SepF is a cell division protein, and the target here was a version from unclassified Candidatus Altiarchaeales, possibly a single domain of it. Its site combined helix, strand and loop residues into a hydrophobic patch bordered by lysines and arginines.

Target sequence: MVWKKLIGKAEEEEEEEEIDIEAYLSELDIREGKIIEREDIVYVKAIDISGEDNLEEVKAELNKNNIVVANVKNILSDKLILREIVDKLKNMCAEIGGDLGRISEYKILVVPSGMRIVHRA

Starting binder, a nanobody (VHH): QVQLQESGGGLVQAGGSLRLSCAASGRTFSISTMGWYRQAPGKERELVATITSDGSTSYADSVRGRFTIARDNAKNTVYLQMNSLNPEDTAVYYCNAVQDGPDPLSFRFYWGQGTQVTVSS

Computed backbone of the complex, before any changes:
Amino acid sequence: MVWKKLIGKAEEEEEEEEIDIEAYLSELDIREGKIIEREDIVYVKAIDISGEDNLEEVKAELNKNNIVVANVKNILSDKLILREIVDKLKNMCAEIGGDLGRISEYKILVVPSGMRIVHRA
Amino acid sequence: QVQLQESGGGLVQAGGSLRLSCAASGRTFSISTMGWYRQAPGKERELVATITSDGSTSYADSVRGRFTIARDNAKNTVYLQMNSLNPEDTAVYYCNAVQDGPDPLSFRFYWGQGTQVTVSS
């Protein structure tokens, strides 16, 4: 019974974690410090926010002139931490002249200088 | 919604002075920070000065000692007194305001349309 349970789990994990060999090799290049990003492309990066390290990641992307979708789902239950994190995002945007706005219950769009978020209806 | 309206821009000779004003109208409760930004042709928008509702100020190094930000909380109006202007101060100046809400995700950033300041040599 344990063996069949482990096989079932492995099948689910393999389906959820099936890895394209080219995607895997790309991640190995990143881990070896070979960052393959083009400066002529503006990237939209989704970043899960759980603490200060993620905010530093957001700031780095904004300084590269990239757009960030900050996902705060993991901290929704702690309103004190959530307010602290959102206040830091607001200050970060103010310092660079960017913009930010809520686009869903737990996602904040954060854009660098030169962009503005427009809300229509 | 909050609307921001800048005024006071124009043409001035080097060494001269200008005073910019930005009035917030509409639902202006809980405006925590107001500020001025500028963008010269071909350059990124940069922070010039900020002021919090309790009167704490911050200035870019390039304008410290020459520019003074002030705020009238009763009128929800921010001012930028610009003295000893030089041609490098030529830019579009933008007003910014941050509105806090009771919910951490209920914040809003607002931007004015900008006012042109041109300093001739």

All structures and changes in binding described here were computational predictions, and none was seen in an experiment. Residues are numbered sequentially along each chain, without an antibody numbering scheme.

At the start, the binder's CDR3 laid P104, L105, F107 and F109 against the target, while its D100 and D103 formed salt bridges with target K90 and R102. Framework residues, including Y37, R45 and W111, met the target around A94, G97 and R116. Each candidate was made from the parent sequence, meaning the best design up to that point.

The replacement L105->F in CDR3 sent computed binding sharply down. The leucine had sat among target V72, L82, R102 and I108, and with phenylalanine the binder could not be placed reliably. A larger, rigid ring may not fit that mostly aliphatic hollow.

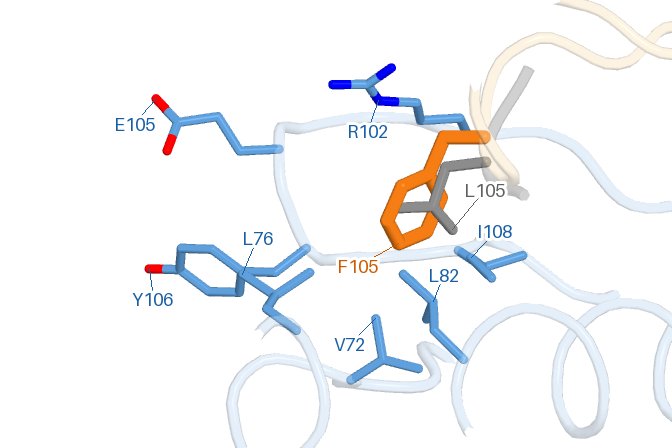
Binder L105->F is shown near target V72, L82, R102 and I108, with the old side chain in gray, the new one in orange and target residues in blue. Here and below, any dashes link polar atoms that lie close in one sampled model; only those that persist from model to model count as bonds in the text.

For F109->L, further along CDR3, the predicted effect was positive, and this candidate became the parent sequence. Phenylalanine had touched target K90 and L100, whereas leucine kept only L100, and binder Y94 and G112 lost their contacts with target R116. These losses do not explain the gain, though a smaller side chain may have seated more easily.

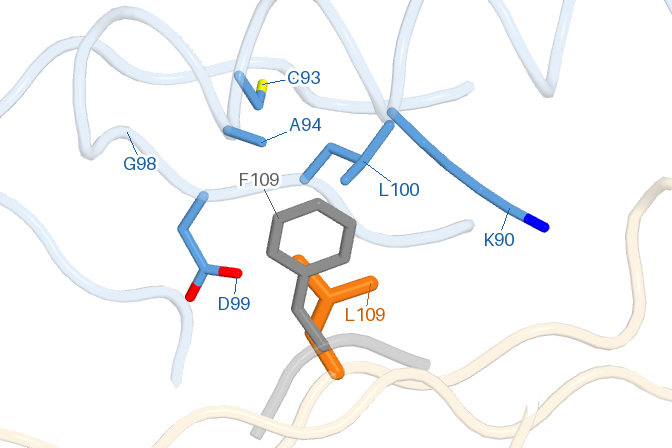
Binder F109->L is shown beside target K90, D99 and L100.

D100->Y had a strongly negative predicted effect and was dropped. The CDR3 aspartate had paired with target K90, and the tyrosine candidate had no dependable bound arrangement. Losing the charge opposite that lysine, adding bulk, or both could account for this.

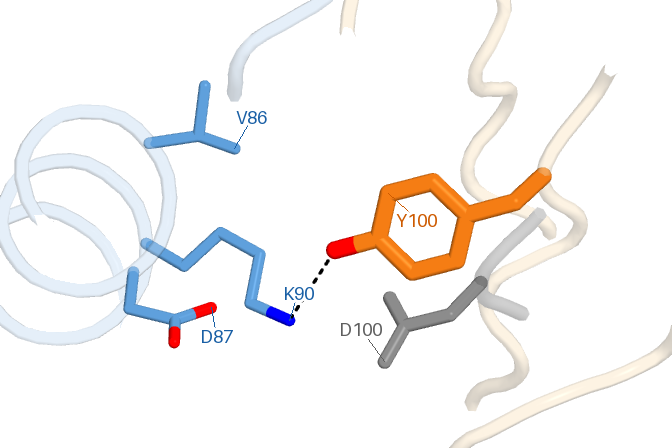
Binder D100->Y is shown with target V86, D87 and K90.

With S106->I, computed binding fell steeply and the parent sequence stood. This CDR3 serine had only grazed target R102, so its contacts say little about why the modelled complex became uncertain. Isoleucine branches close to the backbone and may have disturbed the shape of the loop.

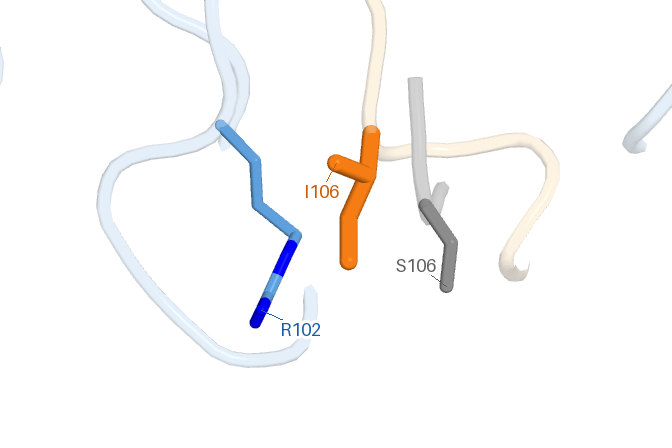
Binder S106->I is shown next to target R102.

The candidate carrying D100->W also went far down in computed binding. Like tyrosine, tryptophan could not supply the salt bridge to target K90, and the binder's position was left unresolved. A large neutral ring seemed a poor substitute for the small acid.

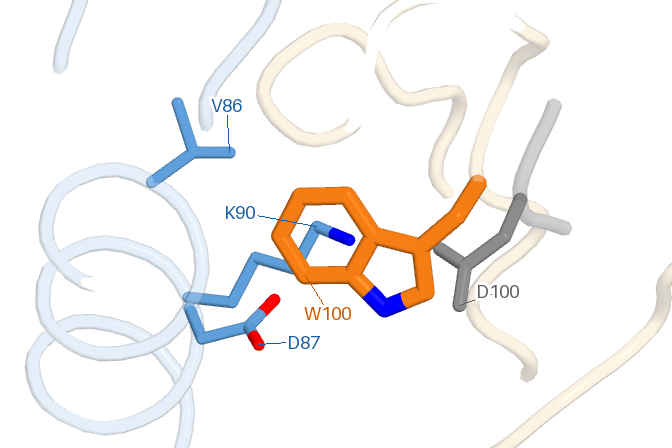
Binder D100->W is laid onto the earlier design's pose, with target V86, D87 and K90.

V98->L raised computed binding and was carried forward alongside F109->L. Both side chains at this CDR3 position rested against target K90. Elsewhere, binder L109 gained contact with target D99, and binder Y37 stopped packing against target A94. The longer leucine may have better matched the hydrocarbon stem of the lysine.

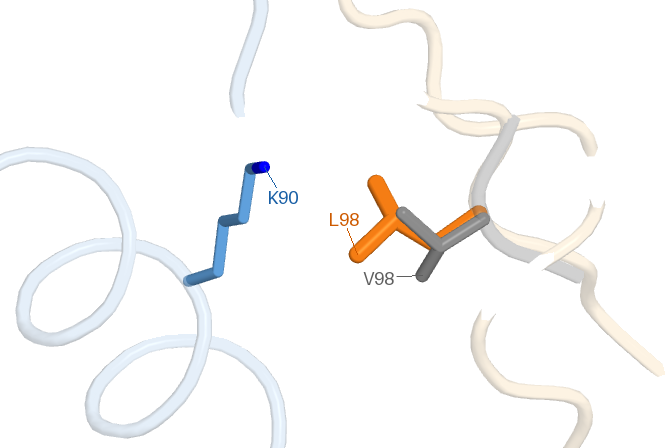
Binder V98->L is shown beside target K90.

The predicted effect of F107->E was heavily negative. The phenylalanine had occupied the middle of the site, against target V86, K90, L100, G101 and I108, and no convincing complex emerged with glutamate. Despite the nearby lysine, burying a charge among these mostly nonpolar groups would probably be costly.

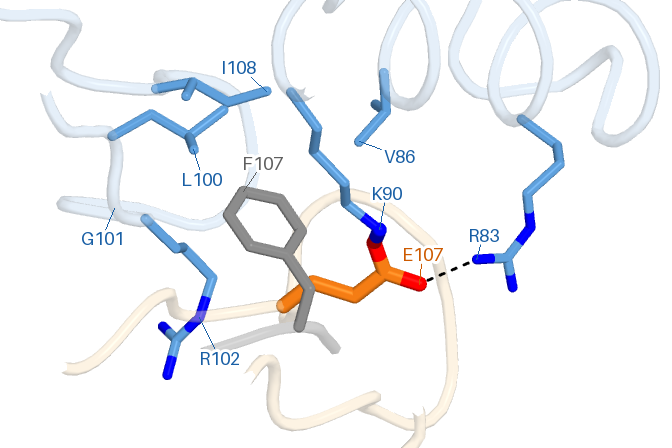
Binder F107->E is shown among target V86, K90, L100, G101 and I108.

F107->Y likewise brought computed binding far down. Tyrosine adds only a hydroxyl, yet the model no longer settled on how the binder sat. The pocket around target V86, L100 and I108 may lack either room or a hydrogen-bond partner for that group.

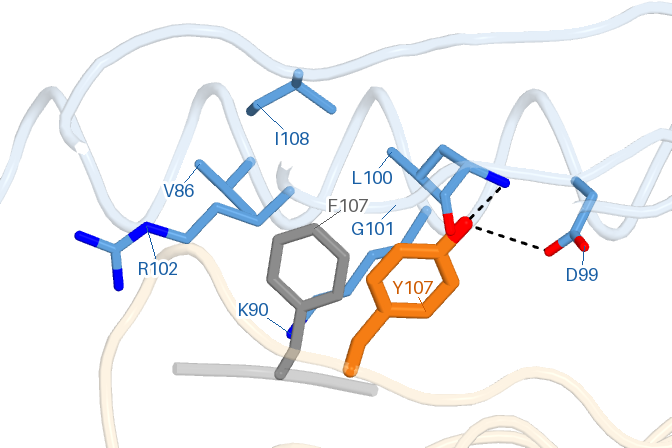
Binder F107->Y is shown with target V86, K90, L100 and I108.

After F107->L, computed binding again dropped a long way, and the parent sequence kept its phenylalanine. Leucine preserved the hydrophobic character but gave no trustworthy placement. This suggested that the pocket between target V86 and L100 also depended on the size and flat shape of the ring.

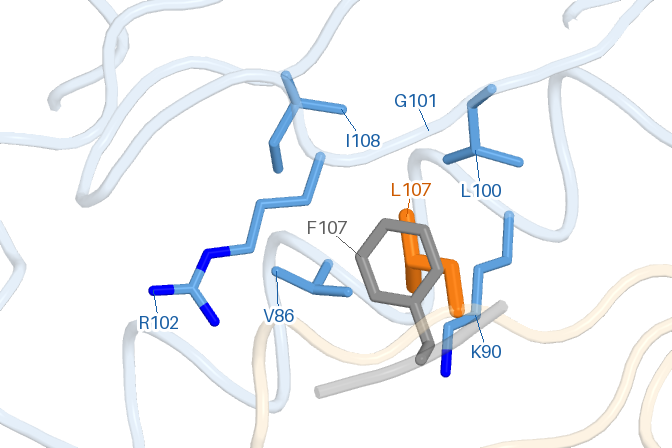
Binder F107->L is shown with target V86, L100, G101 and I108.

L109->W produced a large negative predicted effect. Leucine had lain against target D99 and L100, while tryptophan only brushed them. Taken with the earlier preference for leucine over phenylalanine, this pointed to limited space for large aromatics at binder position 109.

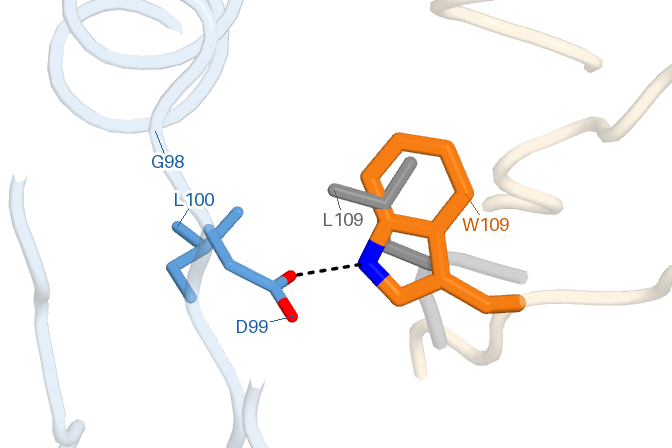
Binder L109->W is shown beside target G98, D99 and L100.

Combining L98->V with L105->F lowered computed binding greatly. The binder's L98 had contacted target K90, and its L105 had contacted target V72, L82 and I108, with a backbone hydrogen bond to R102. The candidate could not be positioned with any certainty. Both replacements may have contributed, since one undid an earlier gain and the other had already fared badly alone.

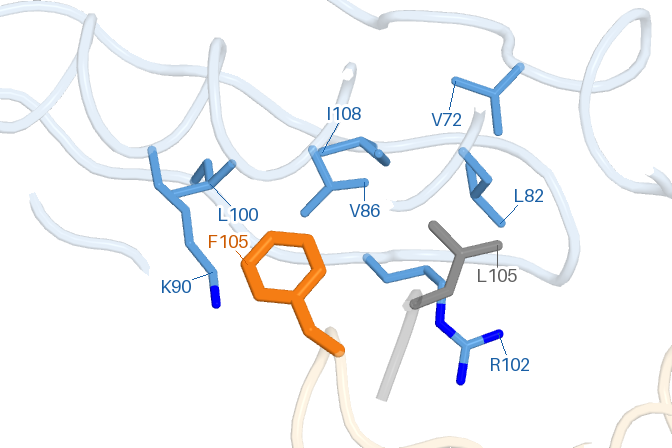
The binder's L105->F, from this pair, is shown with target V72, L82, R102 and I108.

When S58->N and S106->D were made together, computed binding went up, and both entered the parent sequence. Position 58, in CDR2, had no lasting contact with the target before or after. Binder D106 formed a salt bridge with target R102, which serine had hardly reached, while binder L105 gained packing against R102 and binder Y37 regained it against target A94. An acid suits this basic edge of the site, but neither replacement was tried alone, so the gain belongs to the pair.

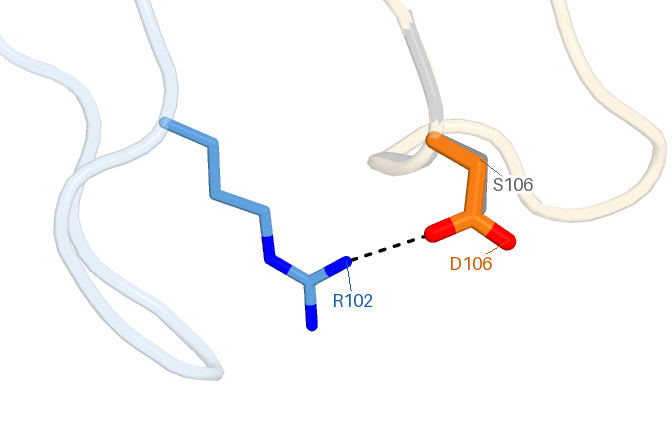
The binder's S106->D, from this pair, is shown next to target R102.

F107->L, repeated on the new parent sequence, had a severely negative predicted effect. Without the ring against target V86, K90, L100, G101 and I108, the binding mode was once more undefined. The newly added acid next door in the binder did not compensate.

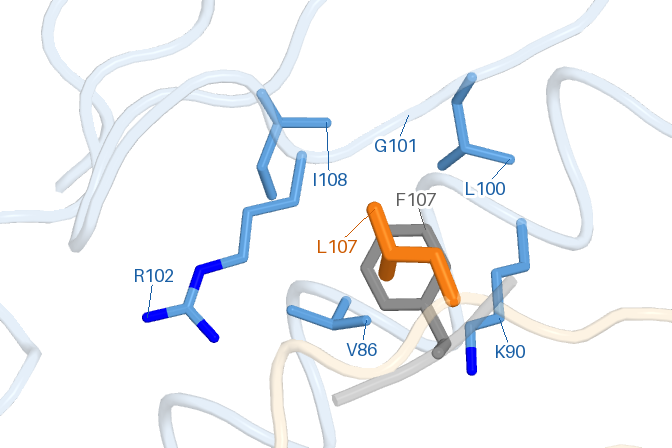
Binder F107->L is shown among target V86, K90, L100, R102 and I108.

Computed binding plunged for the candidate pairing P104->A with F107->Y. The CDR3 proline had leaned on target L82 and R83, near the pocket holding binder F107, and the altered loop found no reliable seat. Alanine could have cost packing and stiffness, but F107->Y had been very damaging alone, so the role of the proline remained unclear.

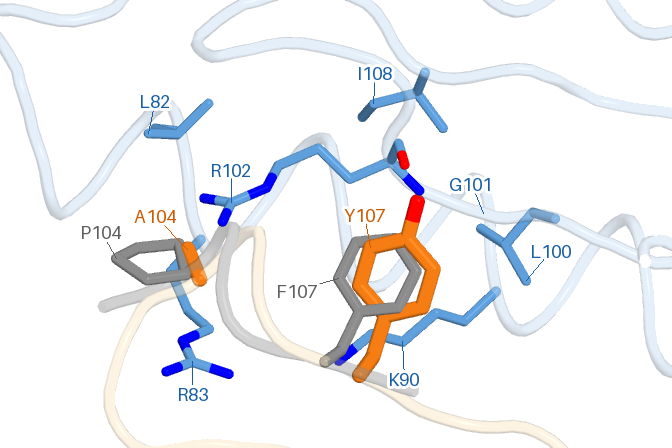
Binder P104->A and F107->Y are shown with target L82, R83, K90, L100 and I108.

D106->W left computed binding essentially unchanged, and the parent sequence was retained. Tryptophan made no persistent contact with the target, so the salt bridge to target R102 disappeared, as did one between binder D103 and target K79. Those pairings therefore appeared dispensable here. Bulk alone also became an unlikely reason for the S106->I result, although that candidate had a different parent sequence.

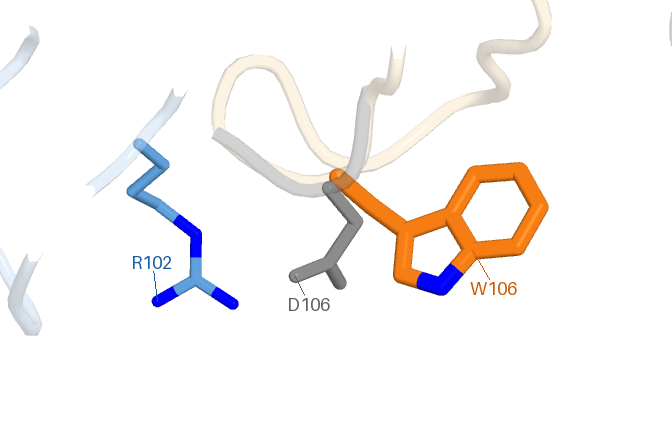
Binder D106->W is shown beside target R102.

For G101->Q with R108->I, both in CDR3, the predicted effect was negative. Binder Q101 made a backbone hydrogen bond with target R83, which glycine had only skimmed. However, isoleucine gave up the arginine's contact with target H119, and binder L109 came away from target L100. Lost packing or the loss of glycine's flexibility may have outweighed the new bond, but the two replacements could not be separated.

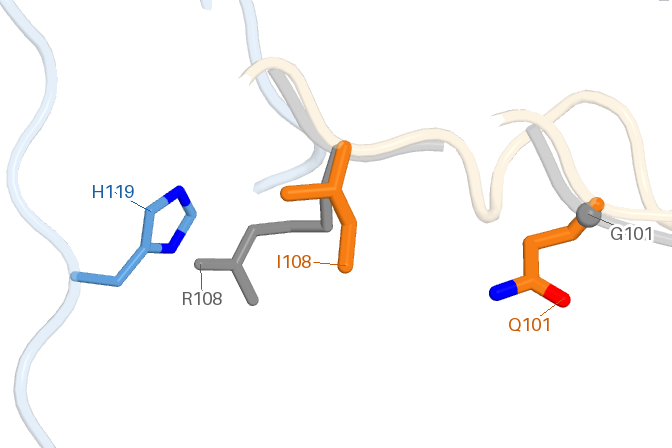
Binder G101->Q and R108->I are shown with target H119.

The best design overall carried S58->N, V98->L, S106->D and F109->L. Its computed binding was far above that of the starting nanobody, and its interface was predicted with confidence.

Final sequence: QVQLQESGGGLVQAGGSLRLSCAASGRTFSISTMGWYRQAPGKERELVATITSDGSTNYADSVRGRFTIARDNAKNTVYLQMNSLNPEDTAVYYCNALQDGPDPLDFRLYWGQGTQVTVSS

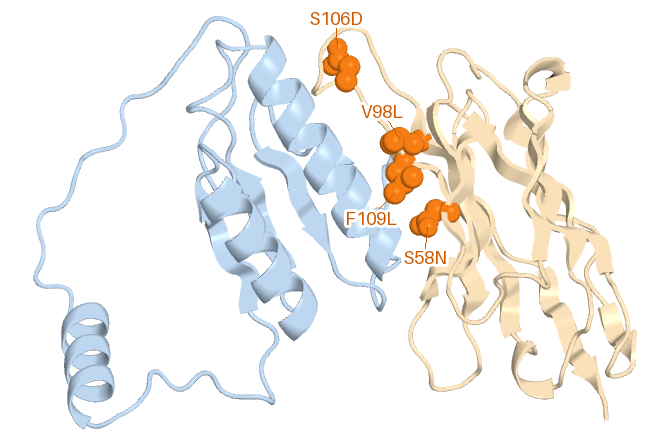
The whole final complex is shown with the target in pale blue, the binder in pale orange and the side chains that differ from the start as orange spheres.

Against this SepF site, the predictions favored a CDR3 with closely fitted hydrophobic side chains and acids around them. The core was phenylalanine at binder position 107, against target V86, L100 and I108, and leucine at 105, against target V72, L82 and I108. Aspartate was favored at binder position 100, opposite target K90. Leucine was preferred at binder position 98, beside that same lysine, and at 109, over target D99 and L100. Binder position 106 accepted either aspartate facing target R102 or a tryptophan with no regular contact. The binder's P104 and framework Y37, R45 and W111 added further contacts, though none was tested alone.

The predictions argued against glutamate, tyrosine or leucine at binder position 107, phenylalanine at 105, aromatic rings at 100 or 109, isoleucine at 106, and glutamine at 101 combined with isoleucine at 108.